Tuning a minibinder against a Motilimonas spore coat protein

The target is a spore coat protein from Motilimonas, or possibly one domain of it: MILAIIQARMSSSRLPGKVLKPLHGQPMLGFQLSRVKQSKQVNKWVVATSTESSDQPIVDFCKTHNIEVFRGSLENVLQRFYLCAKEFRAQHVVRLTGDCPLTDPSIVDQVIELHLKHKADYSSNCHPATFADGFDVEIMTISALTQAYQKASTAQQKEHVTPYLYQTPGFAIHNVNAPEDTSHFRLTVDNMADFDMVSTLINTMQTQGIGSLDYFSIIRFLQQYPELTKINQAFNPAHKDIL

The starting design is this 63-residue minibinder: MATIEEIAELFIRLIEAQRRGEPQDPEDWRELLEYLRELDDDDQIEFQELVEEIRRRRERRSR

All structures and binding changes here are computed predictions, not measurements.

The first mutant combines F11W, I15N, Q18L and R19K in the binder's first helix. In the starting design, our initial reference, Phe11 packs against the target's Asp196 and Ile231, Ile15 against Asp196, and Gln18 hydrogen-bonds to His24 and Ser199. Arg19 has no stable partner. The mutant is predicted to bind far more weakly. It has no reliable pose, so no single replacement can be blamed.

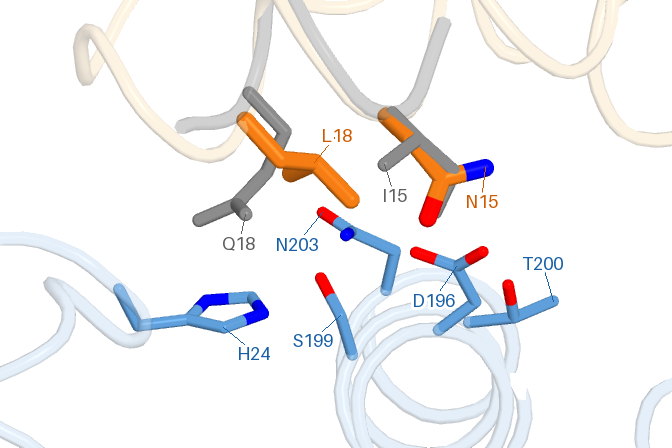
Q18L and I15N overlaid on the earlier pose near target His24, Asp196 and Ser199, with old side chains gray, new ones orange and target residues blue. Throughout, dashed lines are the polar contacts of just the one model drawn; only those that persist from model to model count as bonds in the text.

L33T changes a second-helix leucine that sits against the target's Thr204, Tyr225 and Leu228. Predicted affinity falls relative to the reference. Threonine only grazes target Glu227 and Leu228, probably because it is too short and polar to fill this largely hydrophobic patch.

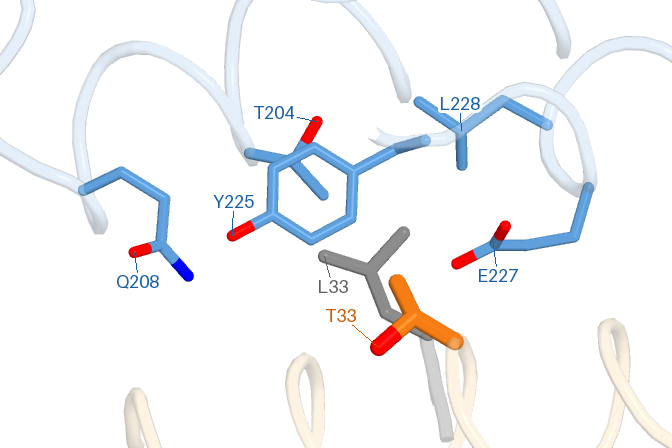
L33T beside target Thr204, Tyr225, Glu227 and Leu228.

L33E puts glutamate in place of the same leucine. Once it is made, the modelled interaction is severely undermined. No dependable pose emerges. Burying a negative charge against target Leu228, close to the acidic Glu227, is likely to be costly.

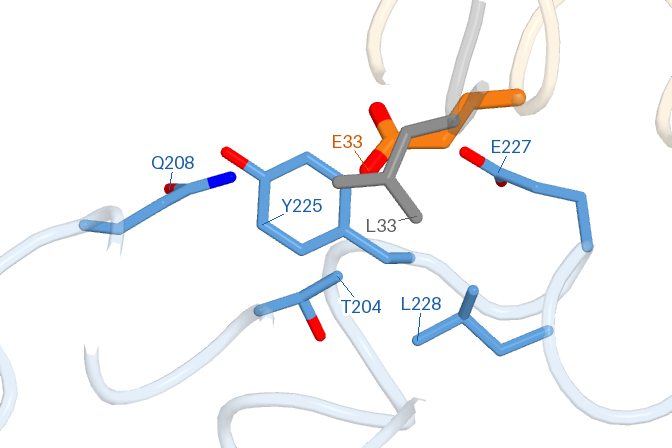
L33E with target Thr204, Tyr225, Glu227 and Leu228.

I15L swaps the isoleucine resting on target Asp196 for its isomer. This replacement is predicted to enhance affinity, and the mutant becomes the reference. Leucine rests on the same aspartate, so the contacts don't explain the gain, though leucine generally suits helices better.

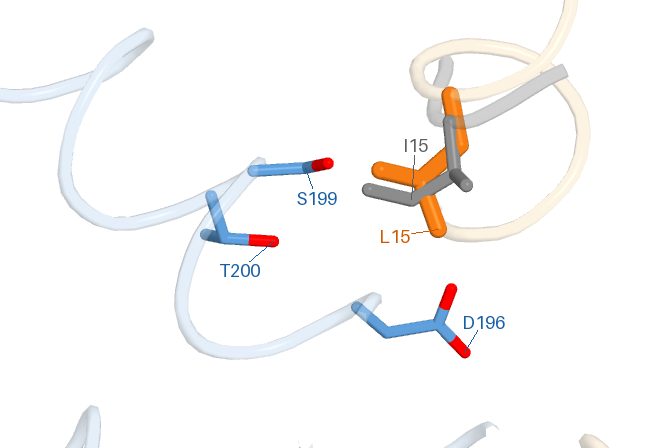
I15L near target Asp196, Ser199 and Thr200.

Next come E38Q, F47I, V51T and R55E together. Binder Glu38 and Phe47 brush the target's Lys230, and Val51 brushes Asp196, while Arg55 packs on Met192 and forms a salt bridge with Asp196. Predicted affinity drops sharply. The pose shifts, and none of the new residues keeps a stable contact. Reversing the charge that paired with Asp196 is a plausible cause, but it is not tested alone.

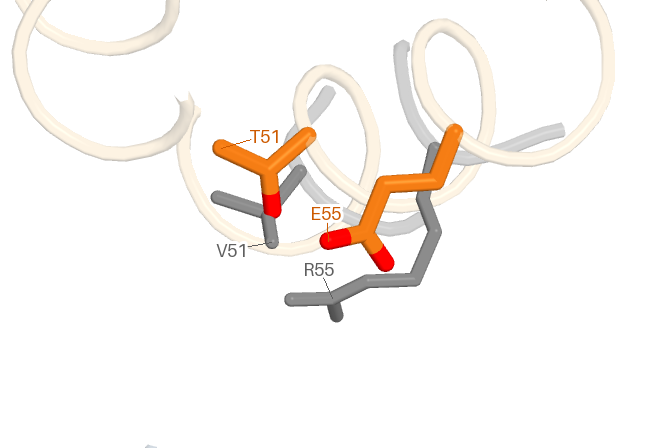
R55E and V51T, with the old binder overlaid on the new pose and no target residue near enough to draw.

Another mutant carries P26E, L33F, D41S and R55I. Binder Pro26 lies against target Thr207 and Asp41 against Phe235, while Leu33 fills its hydrophobic patch and Arg55 holds its salt bridge. With these replacements, the modelled interaction is greatly weakened. The binder docks differently, with Phe33 on the target's Met10, Pro16, Gly17 and Ser54, and Glu26 near the like-charged Asp60. Changing several contact residues at once may leave too little to hold the original arrangement.

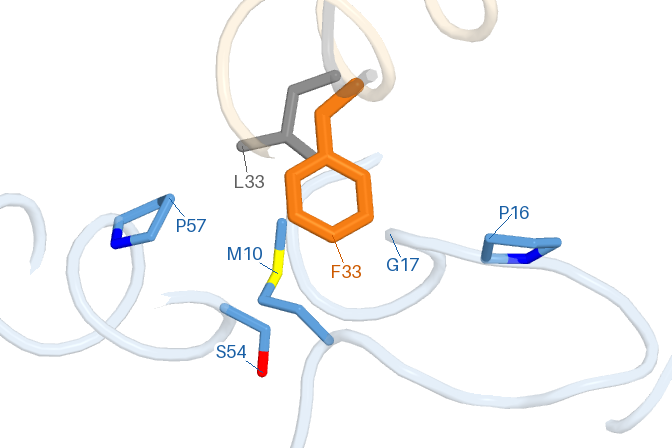
L33F near target Met10, Pro16, Gly17 and Ser54, with the old binder overlaid on the new pose.

F11H, R19N, Q44R and Q48R span the first and third helices. Binder Phe11 packs on target Asp196, Thr200 and Ile231, and Arg19 is free. Gln44 touches Lys230 and hydrogen-bonds to the Gln233 backbone, while Gln48 touches Ile231 and bonds to the Lys230 backbone. This set is predicted to raise affinity, and all of it passes into the new reference.

Binder His11 now hydrogen-bonds to target Thr200 while keeping Ile231, Asn19 grazes Pro22, and Arg48 lies on Ile231 and Asn232. Arg44 bonds to the Thr229 side chain and the backbone of Thr229, Gln233 and Phe235, and packs along Lys230 and Ala234 through Asn236. Nearby, binder Asp41 trades target Phe235 for a hydrogen bond to Asn236. Arginine's reach and hydrogen-bond donors seem well suited to this stretch of backbone, though the credit belongs to the group.

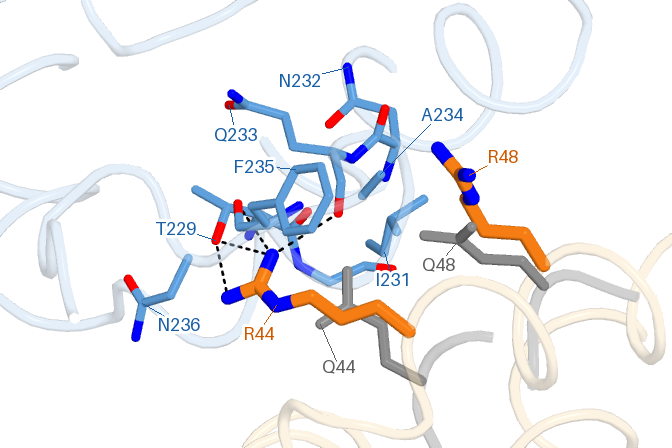
Q44R and Q48R along target residues Thr229 to Asn236.

F47Y adds a hydroxyl to a ring that only skims the target's Lys230 and Ile231. Computed affinity falls below the reference's. Tyrosine makes no lasting target contact, and binder Arg30 and Asp41 lose hydrogen bonds to target Thr207 and Asn236. The hydroxyl may disturb how the binder's helices pack, but the contacts give no clear answer.

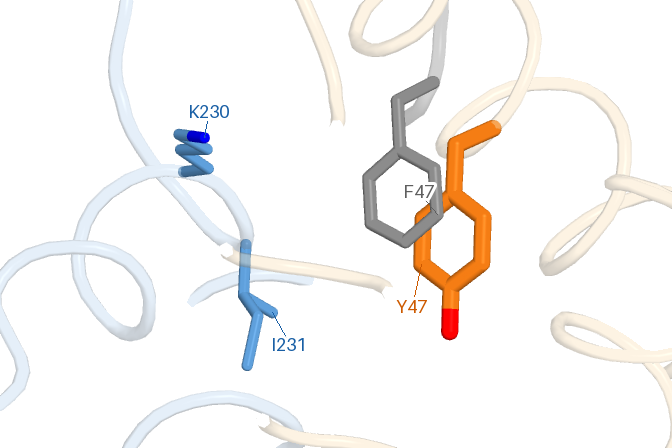
F47Y next to target Lys230 and Ile231.

E52K reverses the charge of a glutamate that packs on target Met192 and sits near the like-charged Asp196. Once it is made, the predicted interaction is weakened. Lysine forms no salt bridge and leaves Met192, so the lost packing may outweigh any relief from repulsion.

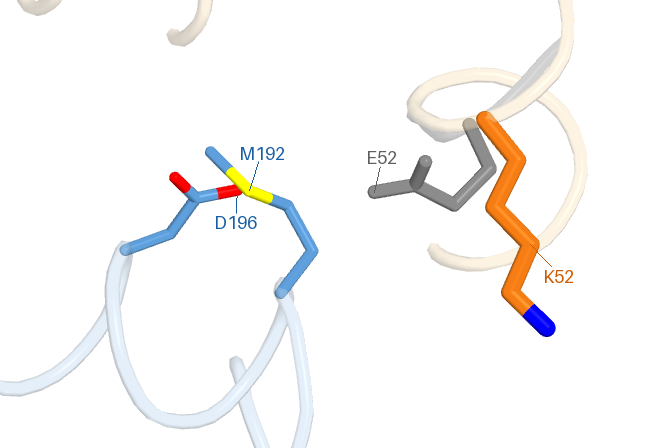
E52K near target Met192 and Asp196.

The next mutant joins H11F, R30A, D41E and R44A. Binder His11 hydrogen-bonds to target Thr200, Arg30 to the Thr207 backbone, Asp41 to Asn236, and Arg44 to the stretch from Thr229 to Phe235. The combination is predicted to lower affinity. Phe11 regains its old packing and Glu41 touches target Phe235, but Ala30 reaches nothing and Ala44 keeps only Lys230. The missing hydrogen bonds probably matter, although their shares can't be separated.

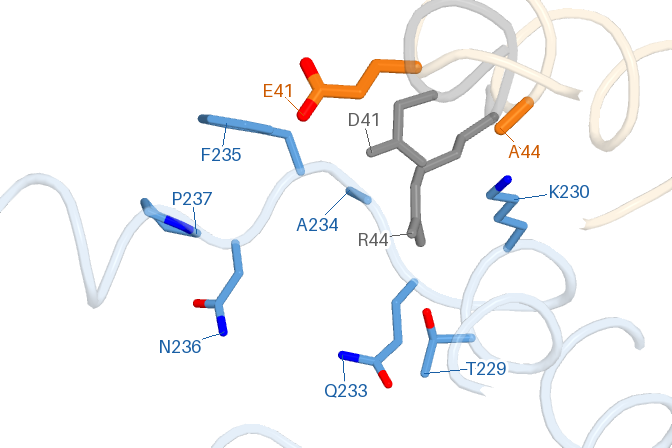
R44A and D41E beside target Thr229, Lys230, Phe235 and Asn236.

Q18G removes a side chain that, in the reference, packs on target Asn203. Predicted affinity stays about level, and the reference is kept. Glycine makes only glancing contacts, but binder Asn19 picks up target Pro22, Gly25 and Ser199, perhaps compensating. The Arg30 and Asp41 hydrogen bonds vanish here too, which suggests that neither is essential.

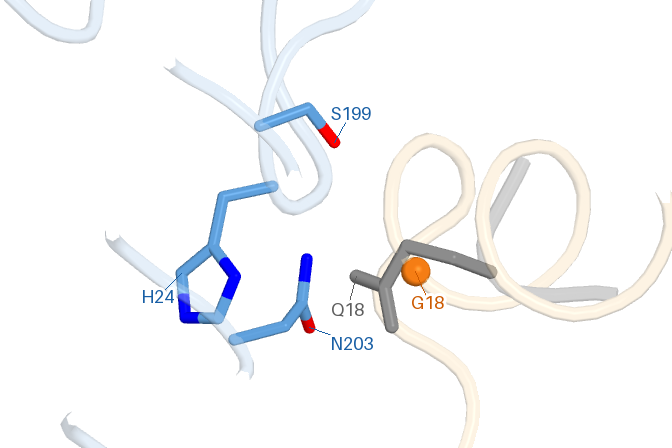
Q18G near target His24, Ser199 and Asn203.

L15I, P26R, L32Q and F47W follow as a set. Binder Leu15 rests on target Asp196 and Pro26 on Thr207, while Leu32 just reaches Thr200 and Phe47 skims Lys230 and Ile231. With these in place, the modelled interaction is badly undermined. Ile15 moves to target Ser199, Arg26 bonds to the Thr207 backbone, and Trp47 takes up Ile231 as His11 loses it. Gln32 has no stable partner. Undoing the earlier gain at position 15 may contribute, as may making position 32 polar.

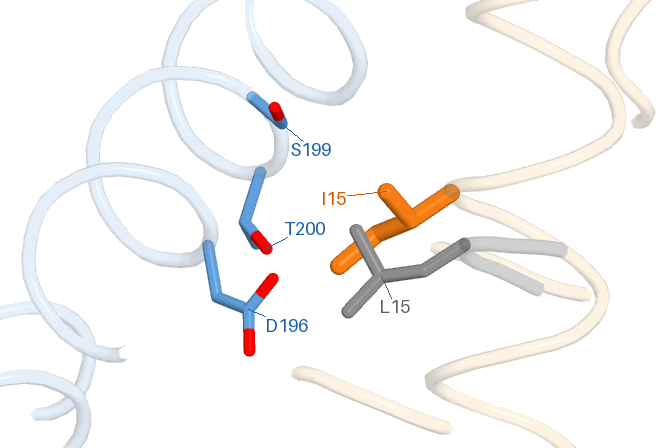
L15I with target Asp196, Ser199 and Thr200.

Another set is Q18L, L39Q, R44W and R48W. Binder Gln18 touches target Asn203, Leu39 packs on Lys230 and bonds to it through its own backbone, and the arginines cover Thr229 to Asn236. This mutant is predicted to have much lower affinity. The pose shifts, putting Trp44 on target Lys230 and Ile231 and Trp48 on Ala193. Leu18 spreads onto His24 and Ser199, and Gln39 keeps only its backbone bond. Rigid rings probably cannot replace Arg44's hydrogen-bond network, though the other replacements may contribute.

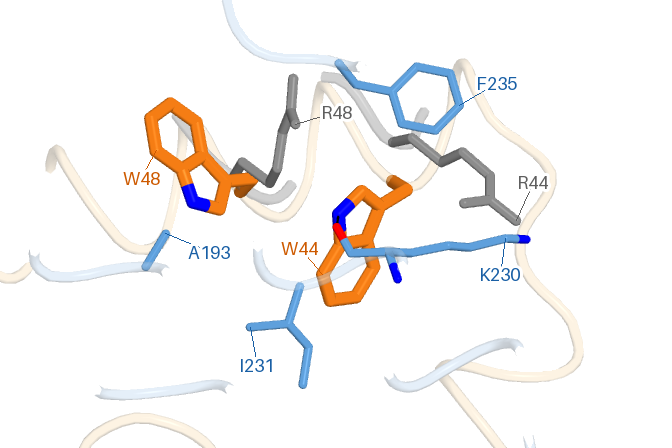
R44W and R48W near target Ala193, Lys230, Ile231 and Phe235, with the old binder overlaid on the new pose.

E34R reverses a charge on the second helix where the binder has no stable target contact. Computed affinity is about level with the reference, which stays. Arg34 also finds no partner, so it likely faces solvent, although binder Arg37 gains a hydrogen bond to the target's Gln224 backbone.

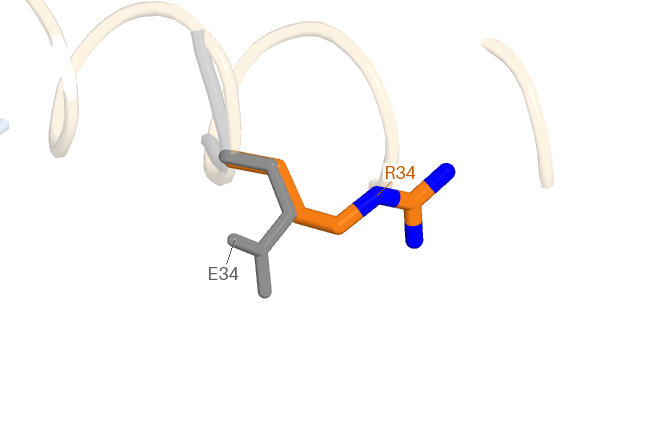
E34R, with no target residue near enough to draw.

L15H, L33H, F47T and R48I touch all three helices. Binder Leu15 lies on target Asp196, Leu33 on Thr204, Tyr225 and Leu228, Phe47 near Lys230 and Ile231, and Arg48 on Ile231 and Asn232. Once these are made, the predicted interaction is greatly weakened. No trustworthy pose remains. That fits the earlier losses with polar residues at position 33, without isolating histidine as the cause.

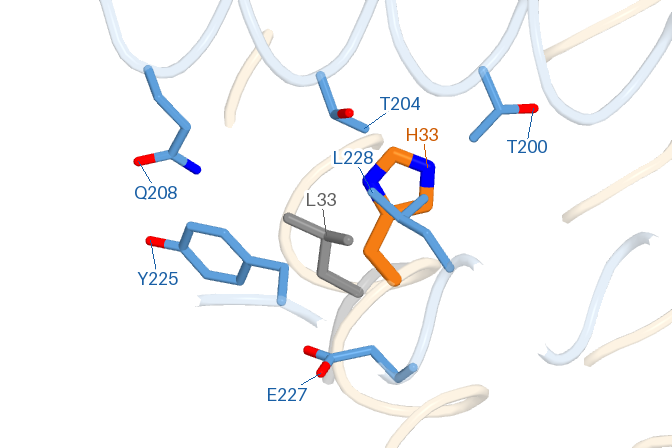
L33H overlaid on the earlier pose near target Thr204, Tyr225 and Leu228.

The best design carries F11H, I15L, R19N, Q44R and Q48R. It has a confidently modelled interface and is predicted to bind far better than the starting design.

Its sequence is: MATIEEIAELHIRLLEAQNRGEPQDPEDWRELLEYLRELDDDDRIEFRELVEEIRRRRERRSR

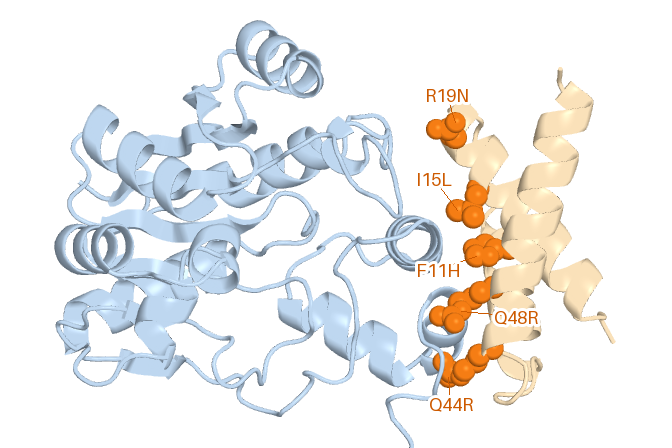
The final complex, with the target pale blue, the binder pale orange and side chains that differ from the start as orange spheres.

Against this target, the predictions favor a hydrophobic center bordered by hydrogen bonds. Binder position 33 is best as leucine, filling the patch of target Thr204, Tyr225 and Leu228. Beside it, binder Trp29 covers target Thr200 to Thr207, and Leu36 and Arg37 engage Glu227 and Lys230, though none of these three was varied. Leucine is preferred to isoleucine at binder position 15, over target Asp196.

At the border, the predictions favor a long hydrogen-bond donor at binder position 44 for the target's Thr229 to Phe235 stretch, with Arg48 alongside and His11 facing Thr200, all supported as a group. They also favor keeping binder Phe47, Glu52 against target Met192, and probably Arg55 paired with Asp196. Binder positions 18 and 34 tolerate the single replacements tried. The changes to avoid are short polar or acidic side chains at 33, tyrosine at 47, lysine at 52 and, less certainly, stripping Arg44 or swapping the arginines at 44 and 48 for bulky rings.